Recognition of a sorbitol transporter subunit by a small protein

A surface that mixes greasy and polar groups poses a double problem: a partner must cover the hydrocarbon without stranding the groups that need hydrogen bonds. The site studied here, on the PTS glucitol/sorbitol transporter subunit IIA of Enterococcus, was of this kind, and its partner was a 64-residue minibinder. Nothing here was measured; all structures and outcomes were computed.

The target sequence: MIEAKIIEIGNAAYQPEDNMLILFGPKATAGLKPYAIIQEIPDRYGISLKEGDSLVLGEQTYTIEHVGRLAAKNLQEIAHTVLLFAPVPGEVNIPNGIYLFPYALPQLKAGDQIIYPGGVNHGA

The starting binder: LPIKDRWKKLKTFRGKKTEMAAVKAAATMIGENWKPGYEPDAEIEFDKKTKTWNATAYLAPEEN

Backbone model:
Amino acid sequence: MIEAKIIEIGNAAYQPEDNMLILFGPKATAGLKPYAIIQEIPDRYGISLKEGDSLVLGEQTYTIEHVGRLAAKNLQEIAHTVLLFAPVPGEVNIPNGIYLFPYALPQLKAGDQIIYPGGVNHGA
Amino acid sequence: LPIKDRWKKLKTFRGKKTEMAAVKAAATMIGENWKPGYEPDAEIEFDKKTKTWNATAYLAPEEN
């Protein structure tokens, strides 16, 4: 399990009709920060994602229904992903996205934890 | 600012009905095209003529 800490939440990160949250690491620039949840993930290279895994957002546990091909890589390299709280569409392709169940946005605040699936790499 | 001369412009998305729709498009493009040595960036603009939102996704070099 890989822990992340929410450092800040942009004032536009929650939109009334959206079913998604956009996450970036602390190096996100001023153009993106207002729309994003900024997270810090010290052991981010240990993240691994597959369908059926659990993702914990604050105190709410979600089940991963679909993982985009680039989701783990974007999280590992720059702490970036798009979380989608909606059924997996047949025609929408979001290569860096993670589709989550249940289909309801969590209530998050700065200081909350995110727990990603993953483990320790045995590399020397 | 001079640092913009070294930014890689990925794509401009136009005609989005909401601000977040434009941001989503830019964020997705960044994830698709990110590579080591860059920071994600975007410019989000309202087009007063069309009453829609545009977004341009960039990769900005981390260090010079």
């Amino acid at each position: 399990m890989i822990e992340a800490k929410i450092i800040e939440i942009g004032n536009a990160a929650y939109q009334p009709e959206d079913n998604m949250l956009i996450l970036f690491g602390p190096k996100a620039t001023a153009g993106l920060k207002p729309y994003a949840i900024i997270q810090e993930i010290p052991d981010r290279y240990g993240i691994s994602l597959k369908e059926g895994d659990s993702l914990v957002l604050g105190e709410q546990t979600y089940t991963i229904e679909h993982v985009g091909r680039l989701a783990a890589k974007n999280l590992q390299e720059i702490a970036h992903t798009v979380l989608l709280f909606a059924p997996v569409p047949g025609e929408v392709n979001i290569p860096n996205g993670i589709y989550l169940f249940p289909y309801a946005l969590p209530q998050l605040k700065a200081g909350d934890q995110i727990i990603y699936p993953g483990g320790v790499n045995h590399g020397a | 600012l001079p640092i913009k001369d070294r930014w890689k412009k990925l794509k401009t998305f136009r005609g989005k009905k909401t601000e977040m729709a434009a941001v989503k498009a830019a964020a997705t493009m960044i994830g698709e095209n990110w590579k080591p040595g860059y920071e994600p960036d975007a410019e989000i603009e309202f087009d007063k003529k069309t009453k829609t939102w545009n977004a341009t996704a960039y990769l900005a070099p981390e260090e010079n």

At the outset, the binder's first helix lay across the target's Met20, Ile22, Phe24 and Tyr35, while its second strand ran beside the target loop from Lys27 to Leu32. Each round altered the best design so far, called the parent sequence, and was judged against it.

With leucine in place of Lys24, in the first helix, the binder was predicted to hold the target more firmly. Lysine had touched only the target's Met20, whereas leucine also reached Val82 and Ile94. An uncharged, branched side chain probably suited this hydrophobic patch better, and the substitution was kept.

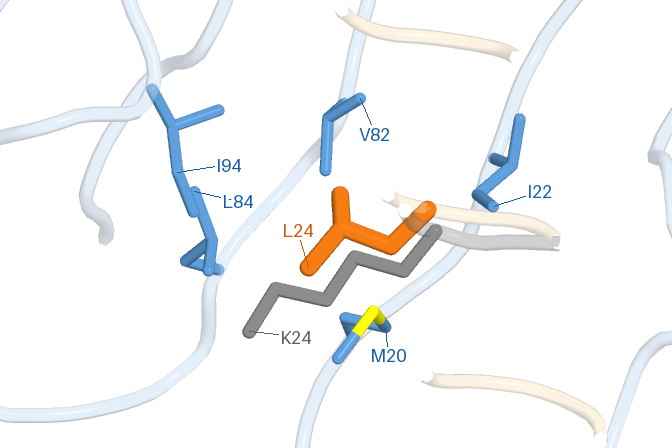
Leucine in place of Lys24 near target Met20, Val82 and Ile94, with the old side chain gray, the new one orange and target residues blue. In every panel, a dashed line is a polar contact in that particular model; the text follows the consensus of the predictions, so the two can differ.

In the variant with lysine in place of Glu32, in the same helix, predicted recognition was about equal to that of the parent sequence. Both side chains lay against the target's Leu70 and Pro95, suggesting contact through their hydrocarbon stems with little regard to charge. The parent sequence stood.

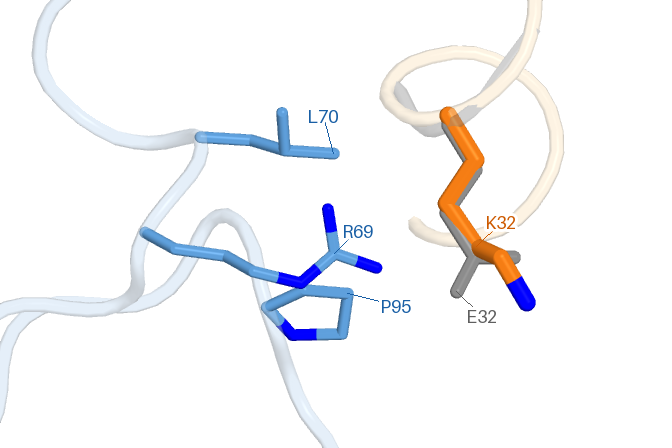
Lysine in place of Glu32, beside target Arg69, Leu70 and Pro95.

The next round put lysine in place of Ala42, in the second strand, and glutamine in place of Glu62, near the binder's end; the predicted hold was far looser. Alanine had rested against the target's Leu32, and glutamate had formed a salt bridge with its Lys27. The variant could not be placed reliably on the target, so its contacts offered no explanation, and it was discarded.

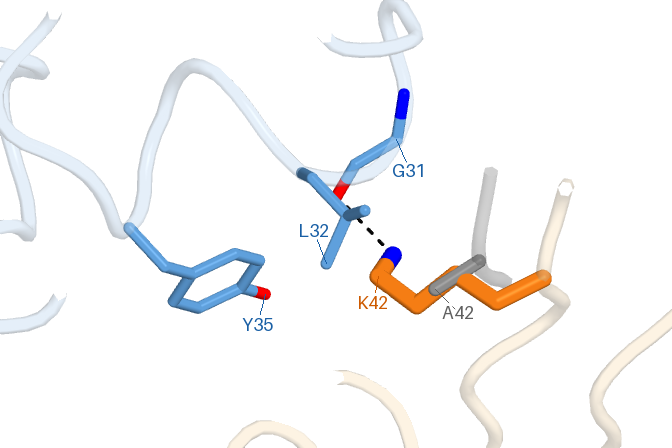
Lysine in place of Ala42, with target Gly31, Leu32 and Tyr35.

When isoleucine was introduced in place of Val23 and tyrosine in place of Ala42, the computed verdict was severe impairment. Position 23, in the helix, kept the target's Tyr35 but lost Ile22. Tyrosine, like alanine, touched only the target's Leu32, and binder Ala27 left target Phe24. Added bulk may have pushed the helix away, though either substitution could have been responsible. Neither was kept.

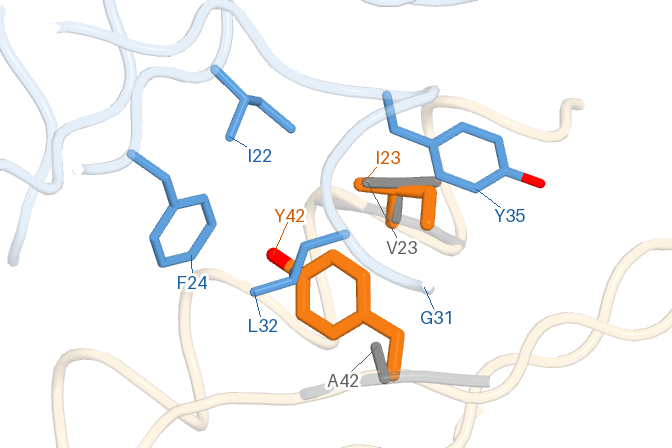
Isoleucine in place of Val23 and tyrosine in place of Ala42, with target Ile22, Phe24, Leu32 and Tyr35.

With phenylalanine in place of Leu24 and glutamate in place of Ala42, the modelled binder held the target far less firmly. The ring retained leucine's partners, while glutamate added contact with the target's Gly31 and a hydrogen bond to its Leu32 backbone. However, binder Val23 and Ala27 both lost target Ile22, and Ala27 also lost Phe24. Crowding from either substitution might explain this, and the pair was dropped.

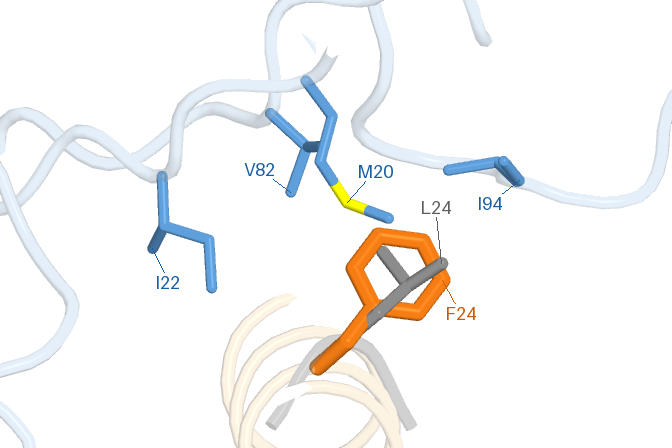
Phenylalanine in place of Leu24, with target Met20, Ile22, Val82 and Ile94.

In the variant with threonine in place of Glu62, predicted recognition matched that of the parent sequence, which was retained. The salt bridge to the target's Lys27 vanished, and no lasting contact replaced it. Ion pairs open to water often contribute little. This also pointed to Lys42 as the likelier cause of the earlier loss with Gln62.

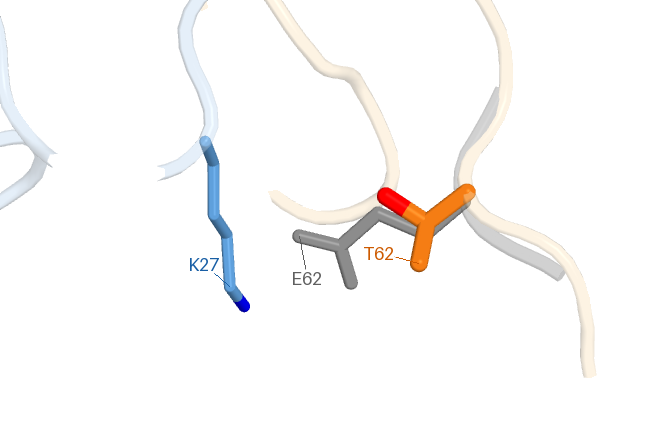
Threonine in place of Glu62, near target Lys27.

Leucine in place of Ala27 and valine in place of Glu32, both in the helix, loosened the predicted hold. Leucine gained side-chain contact with the target's Leu32 and His80, but lost Phe24 and the hydrogen bond from the binder backbone to His80. Valine kept the target's Leu70 but not Pro95. The cost could not be divided between the substitutions, and both were set aside.

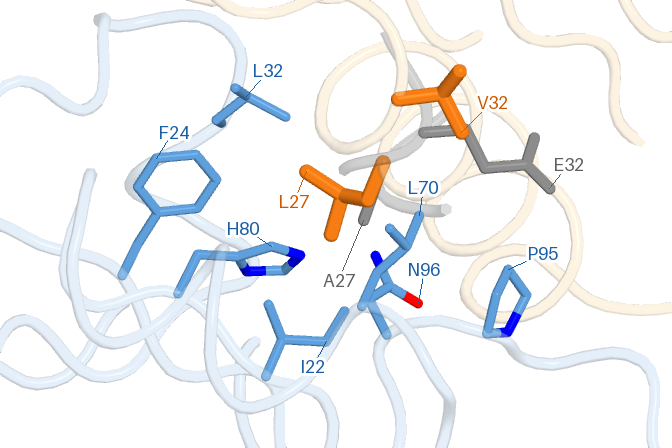
Leucine in place of Ala27 and valine in place of Glu32, with target Phe24, Leu32, Leu70, His80 and Pro95.

When valine was introduced in place of Ala60 and lysine in place of Pro61, the computed verdict was improvement. Neither position, in the third strand, made sustained contact with the target before or after, although binder Pro40 gained target Ala28. Valine favors strands and proline interrupts them, so the effect may have come through the binder's own fold. Both were carried forward.

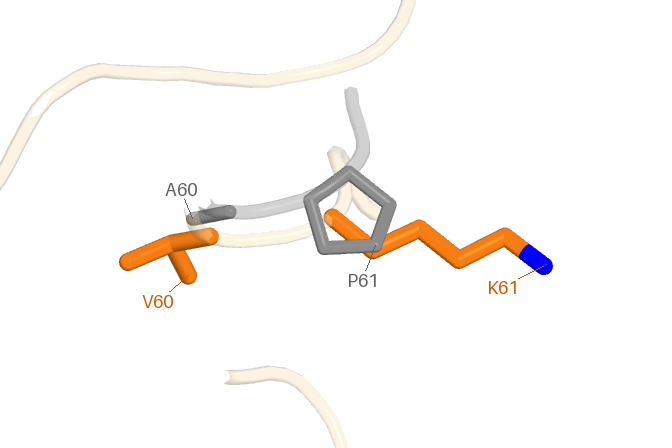
Valine in place of Ala60 and lysine in place of Pro61, with no target residue close enough to be drawn.

With arginine in place of Trp7 and lysine in place of Glu32, the binder was predicted to hold the target more firmly. Position 7, in the first strand, had no persistent target contact in either form, and position 32 kept the target's Leu70 and Pro95. Small shifts along the helix did not explain the gain. Lys32 alone had been neutral earlier, which hinted at Arg7 or the combination. Both entered the parent sequence.

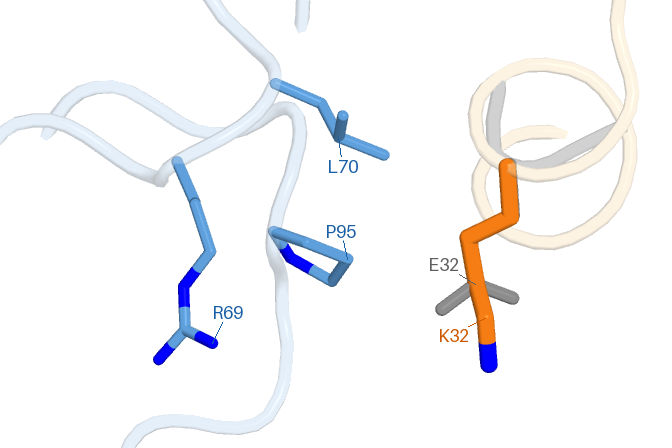
Lysine in place of Glu32, with target Arg69, Leu70 and Pro95.

In the variant with arginine in place of Met20 and tyrosine in place of Gly31, predicted recognition was far poorer. At helix position 20, arginine added a salt bridge to the target's Asp18 and hydrogen bonds to its Ala13 and Met20 backbone. Tyrosine lay against target Asn74 and Ile78, but glycine's backbone hydrogen bond to Asn74 disappeared. Binder Leu24 and Ala27 also lost contacts, as though the helix had shifted. The pair was rejected.

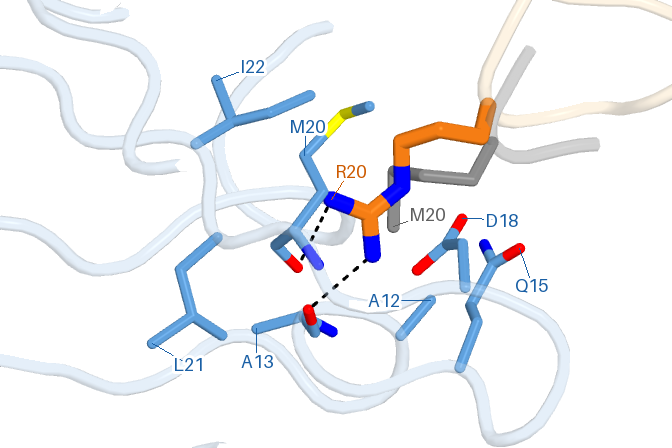
Arginine in place of Met20, with target Ala13, Gln15, Asp18, Met20 and Ile22.

Lysine in place of Leu24, a return to the starting residue, loosened the predicted hold. It still reached the target's Met20 and Ile94 but missed Val82. This supported the inference that the patch preferred an uncharged aliphatic group, and leucine stayed.

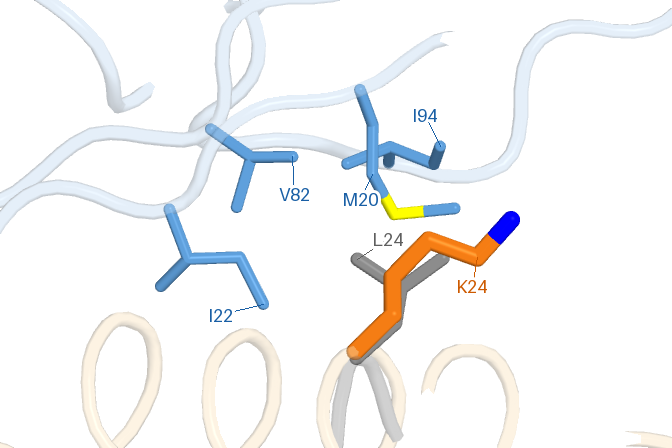
Lysine in place of Leu24, with target Met20, Ile22, Val82 and Ile94.

When lysine was introduced in place of Met20 and tyrosine in place of Glu39, the computed verdict was no real change. Lysine made the same polar links that arginine had, including the salt bridge to target Asp18, while giving up Gln15. Tyrosine, in the second strand, kept the target's Lys27 and added Thr29. The new bonds may only have repaid the cost of taking a charge out of water. Neither substitution was adopted.

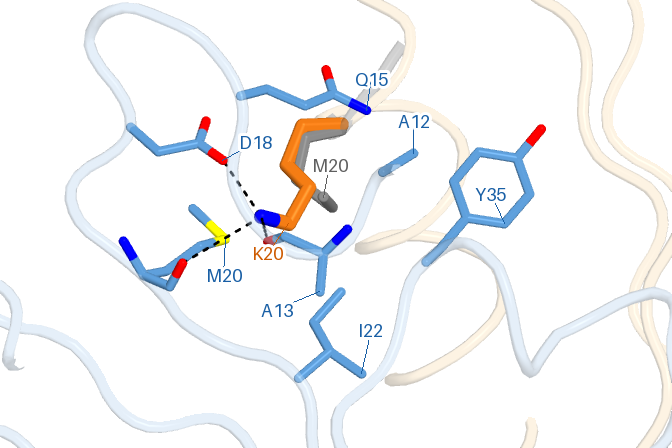
Lysine in place of Met20, with target Ala13, Asp18, Met20 and Ile22.

With tryptophan in place of Ala42, the modelled binder held the target far less firmly. Beyond the target's Leu32, the indole reached Phe24 and Tyr35 and hydrogen-bonded to the Gly31 backbone, but binder Met20, Ala27 and Pro40 each lost a partner. This lone substitution agreed with the lysine, tyrosine and glutamate variants: there seemed to be room only for a small side chain. Alanine remained.

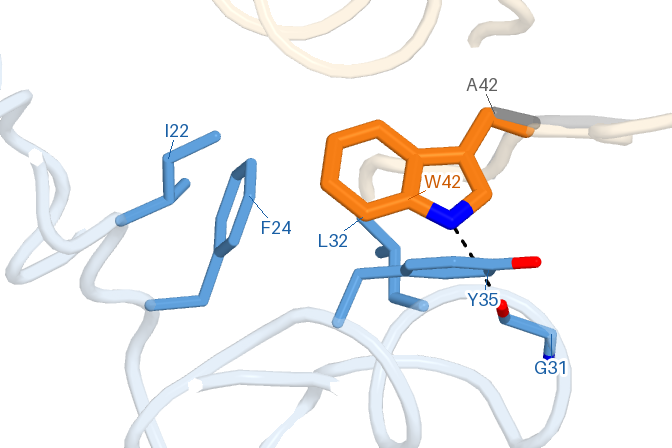
Tryptophan in place of Ala42, with target Phe24, Gly31, Leu32 and Tyr35.

In the variant with isoleucine in place of Ala27 and aspartate in place of Gly31, predicted recognition was about equal to that of the parent sequence. Isoleucine kept the target's Phe24 and added Ile22 and Leu32. The binder's backbone hydrogen bonds to target Asn74, His80 and Asn96 were lost, but aspartate bonded to His80 and Asn96, perhaps in compensation. The parent sequence stood.

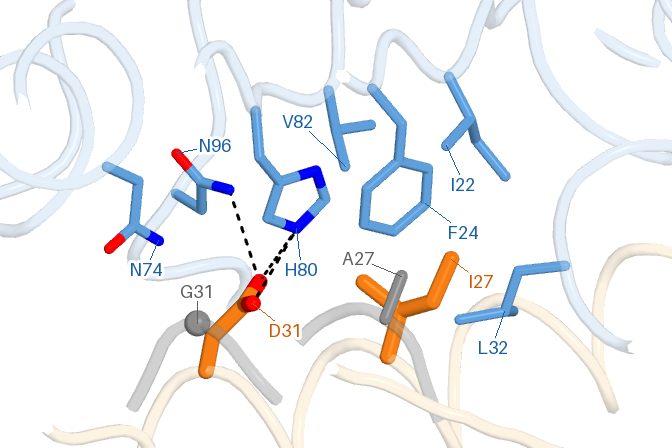
Isoleucine in place of Ala27 and aspartate in place of Gly31, with target Phe24, Asn74, His80 and Asn96.

Leucine in place of Gly31 made the predicted hold far looser. It pressed against the target's Asn74, Ile78, His80 and Asn96, while the backbone hydrogen bonds from binder positions 27 and 31 were lost. Unlike aspartate, leucine could not replace them, and tyrosine had supplied none either. Covering these polar groups without satisfying them probably carried the penalty, and glycine stayed.

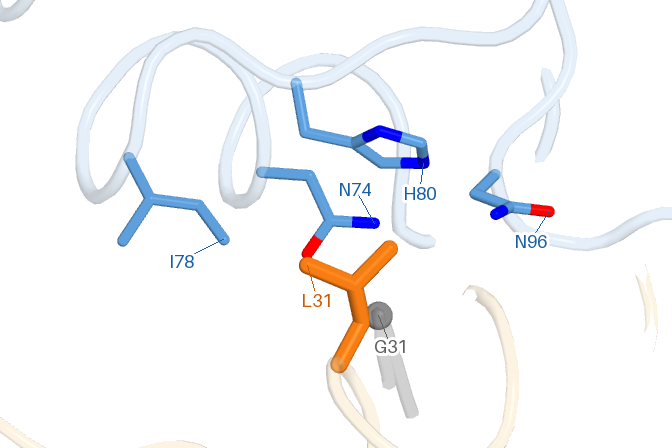
Leucine in place of Gly31, with target Asn74, Ile78, His80 and Asn96.

When leucine was introduced in place of Pro40, in the second strand, the computed verdict was improvement. Leucine kept the target's Phe24 and Ala28 and exchanged Leu32 for Lys27 and Ile78. Backbone pairing with target Thr29 extended to Lys27, plausibly because leucine has the amide hydrogen that proline lacks. Although binder Ala27 lost its hydrogen bonds, the substitution was carried forward.

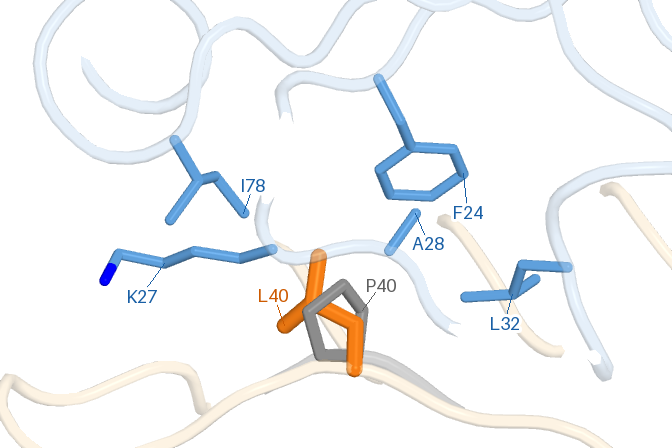
Leucine in place of Pro40, with target Phe24, Lys27, Ala28, Leu32 and Ile78.

With asparagine in place of Ile3 and methionine in place of Trp34, both in loops, the binder was predicted to hold the target far less firmly. Position 3 lost the target's Thr29. Methionine kept target Glu77 and Ile78 but traded Lys27 for Lys73 and Asn74. A flexible chain may have been a poor substitute for the broad indole, though the two effects were not separated. Both were discarded.

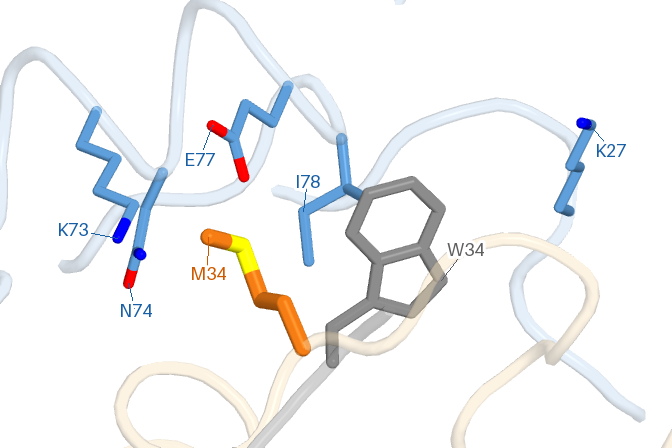
Methionine in place of Trp34, with target Lys27, Lys73, Asn74, Glu77 and Ile78.

In the variant with arginine in place of Trp34 and serine in place of Leu40, predicted recognition was far poorer. Arginine formed a salt bridge with the target's Glu77 but left Lys27. Serine kept target Phe24 and the backbone pairing with Thr29, while losing Lys27, Ala28 and Ile78. The ion pair apparently could not offset the hydrophobic cover removed, and neither substitution was kept.

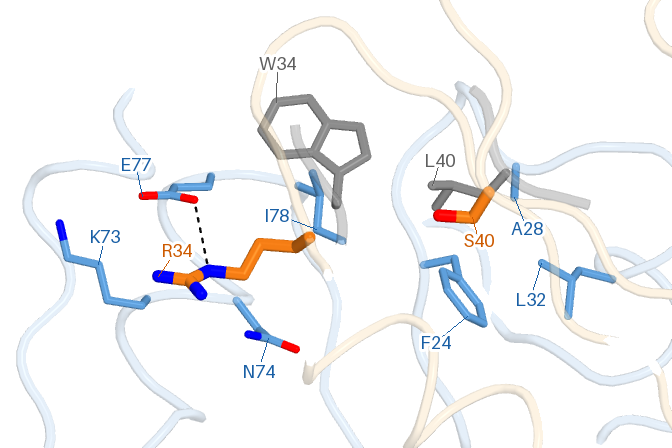
Arginine in place of Trp34 and serine in place of Leu40, with target Phe24, Ala28, Glu77 and Ile78.

Alanine in place of Glu39 left the predicted hold neither tighter nor looser. Glutamate had leaned against the target's Thr29, whereas alanine only grazed Thr29 and Lys27. As with tyrosine earlier, the side chain here seemed to matter little, and the parent sequence was retained.

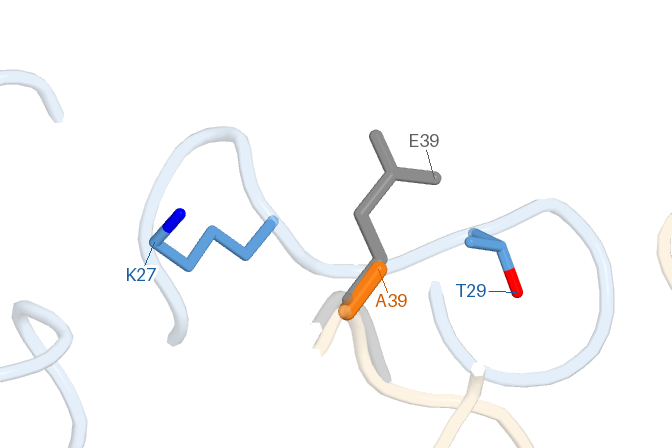
Alanine in place of Glu39, with target Lys27 and Thr29.

The best design overall carried Arg7, Leu24, Lys32, Leu40, Val60 and Lys61. It was predicted to bind far better than the starting binder, with a confidently modelled interface.

Its sequence: LPIKDRRKKLKTFRGKKTEMAAVLAAATMIGKNWKPGYELDAEIEFDKKTKTWNATAYLVKEEN

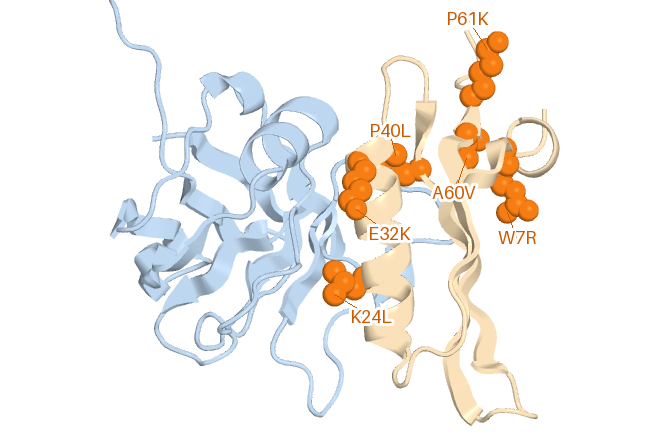
The whole final complex, with the target pale blue, the binder pale orange and the side chains that differ from the start as orange spheres.

The predictions favored leucine at binder position 24, against the target's Met20, Val82 and Ile94, and leucine at position 40, where the side chain covered target Phe24 and Ile78 while the backbone paired with Lys27 and Thr29. They supported keeping tryptophan at position 34, although it was never changed alone. Binder Met20, Val23 and Ala27 completed the hydrophobic contact, and no variant altering them did better. The substitutions at positions 7, 60 and 61 helped only as tested, in pairs, and without touching the target.

The predictions also favored restraint where the chains came close. Binder position 42 called for alanine, since every larger residue tried there accompanied a large loss. Position 31 suited glycine, tolerated aspartate alongside Ile27, and disfavored hydrophobic bulk against the target's Asn74, His80 and Asn96. Charge at positions 32, 39 and 62 mattered little on its own, and no variant with a new salt bridge improved predicted binding. The features to avoid were a charge in the hydrophobic patch, a large side chain at position 42 and a greasy one at position 31.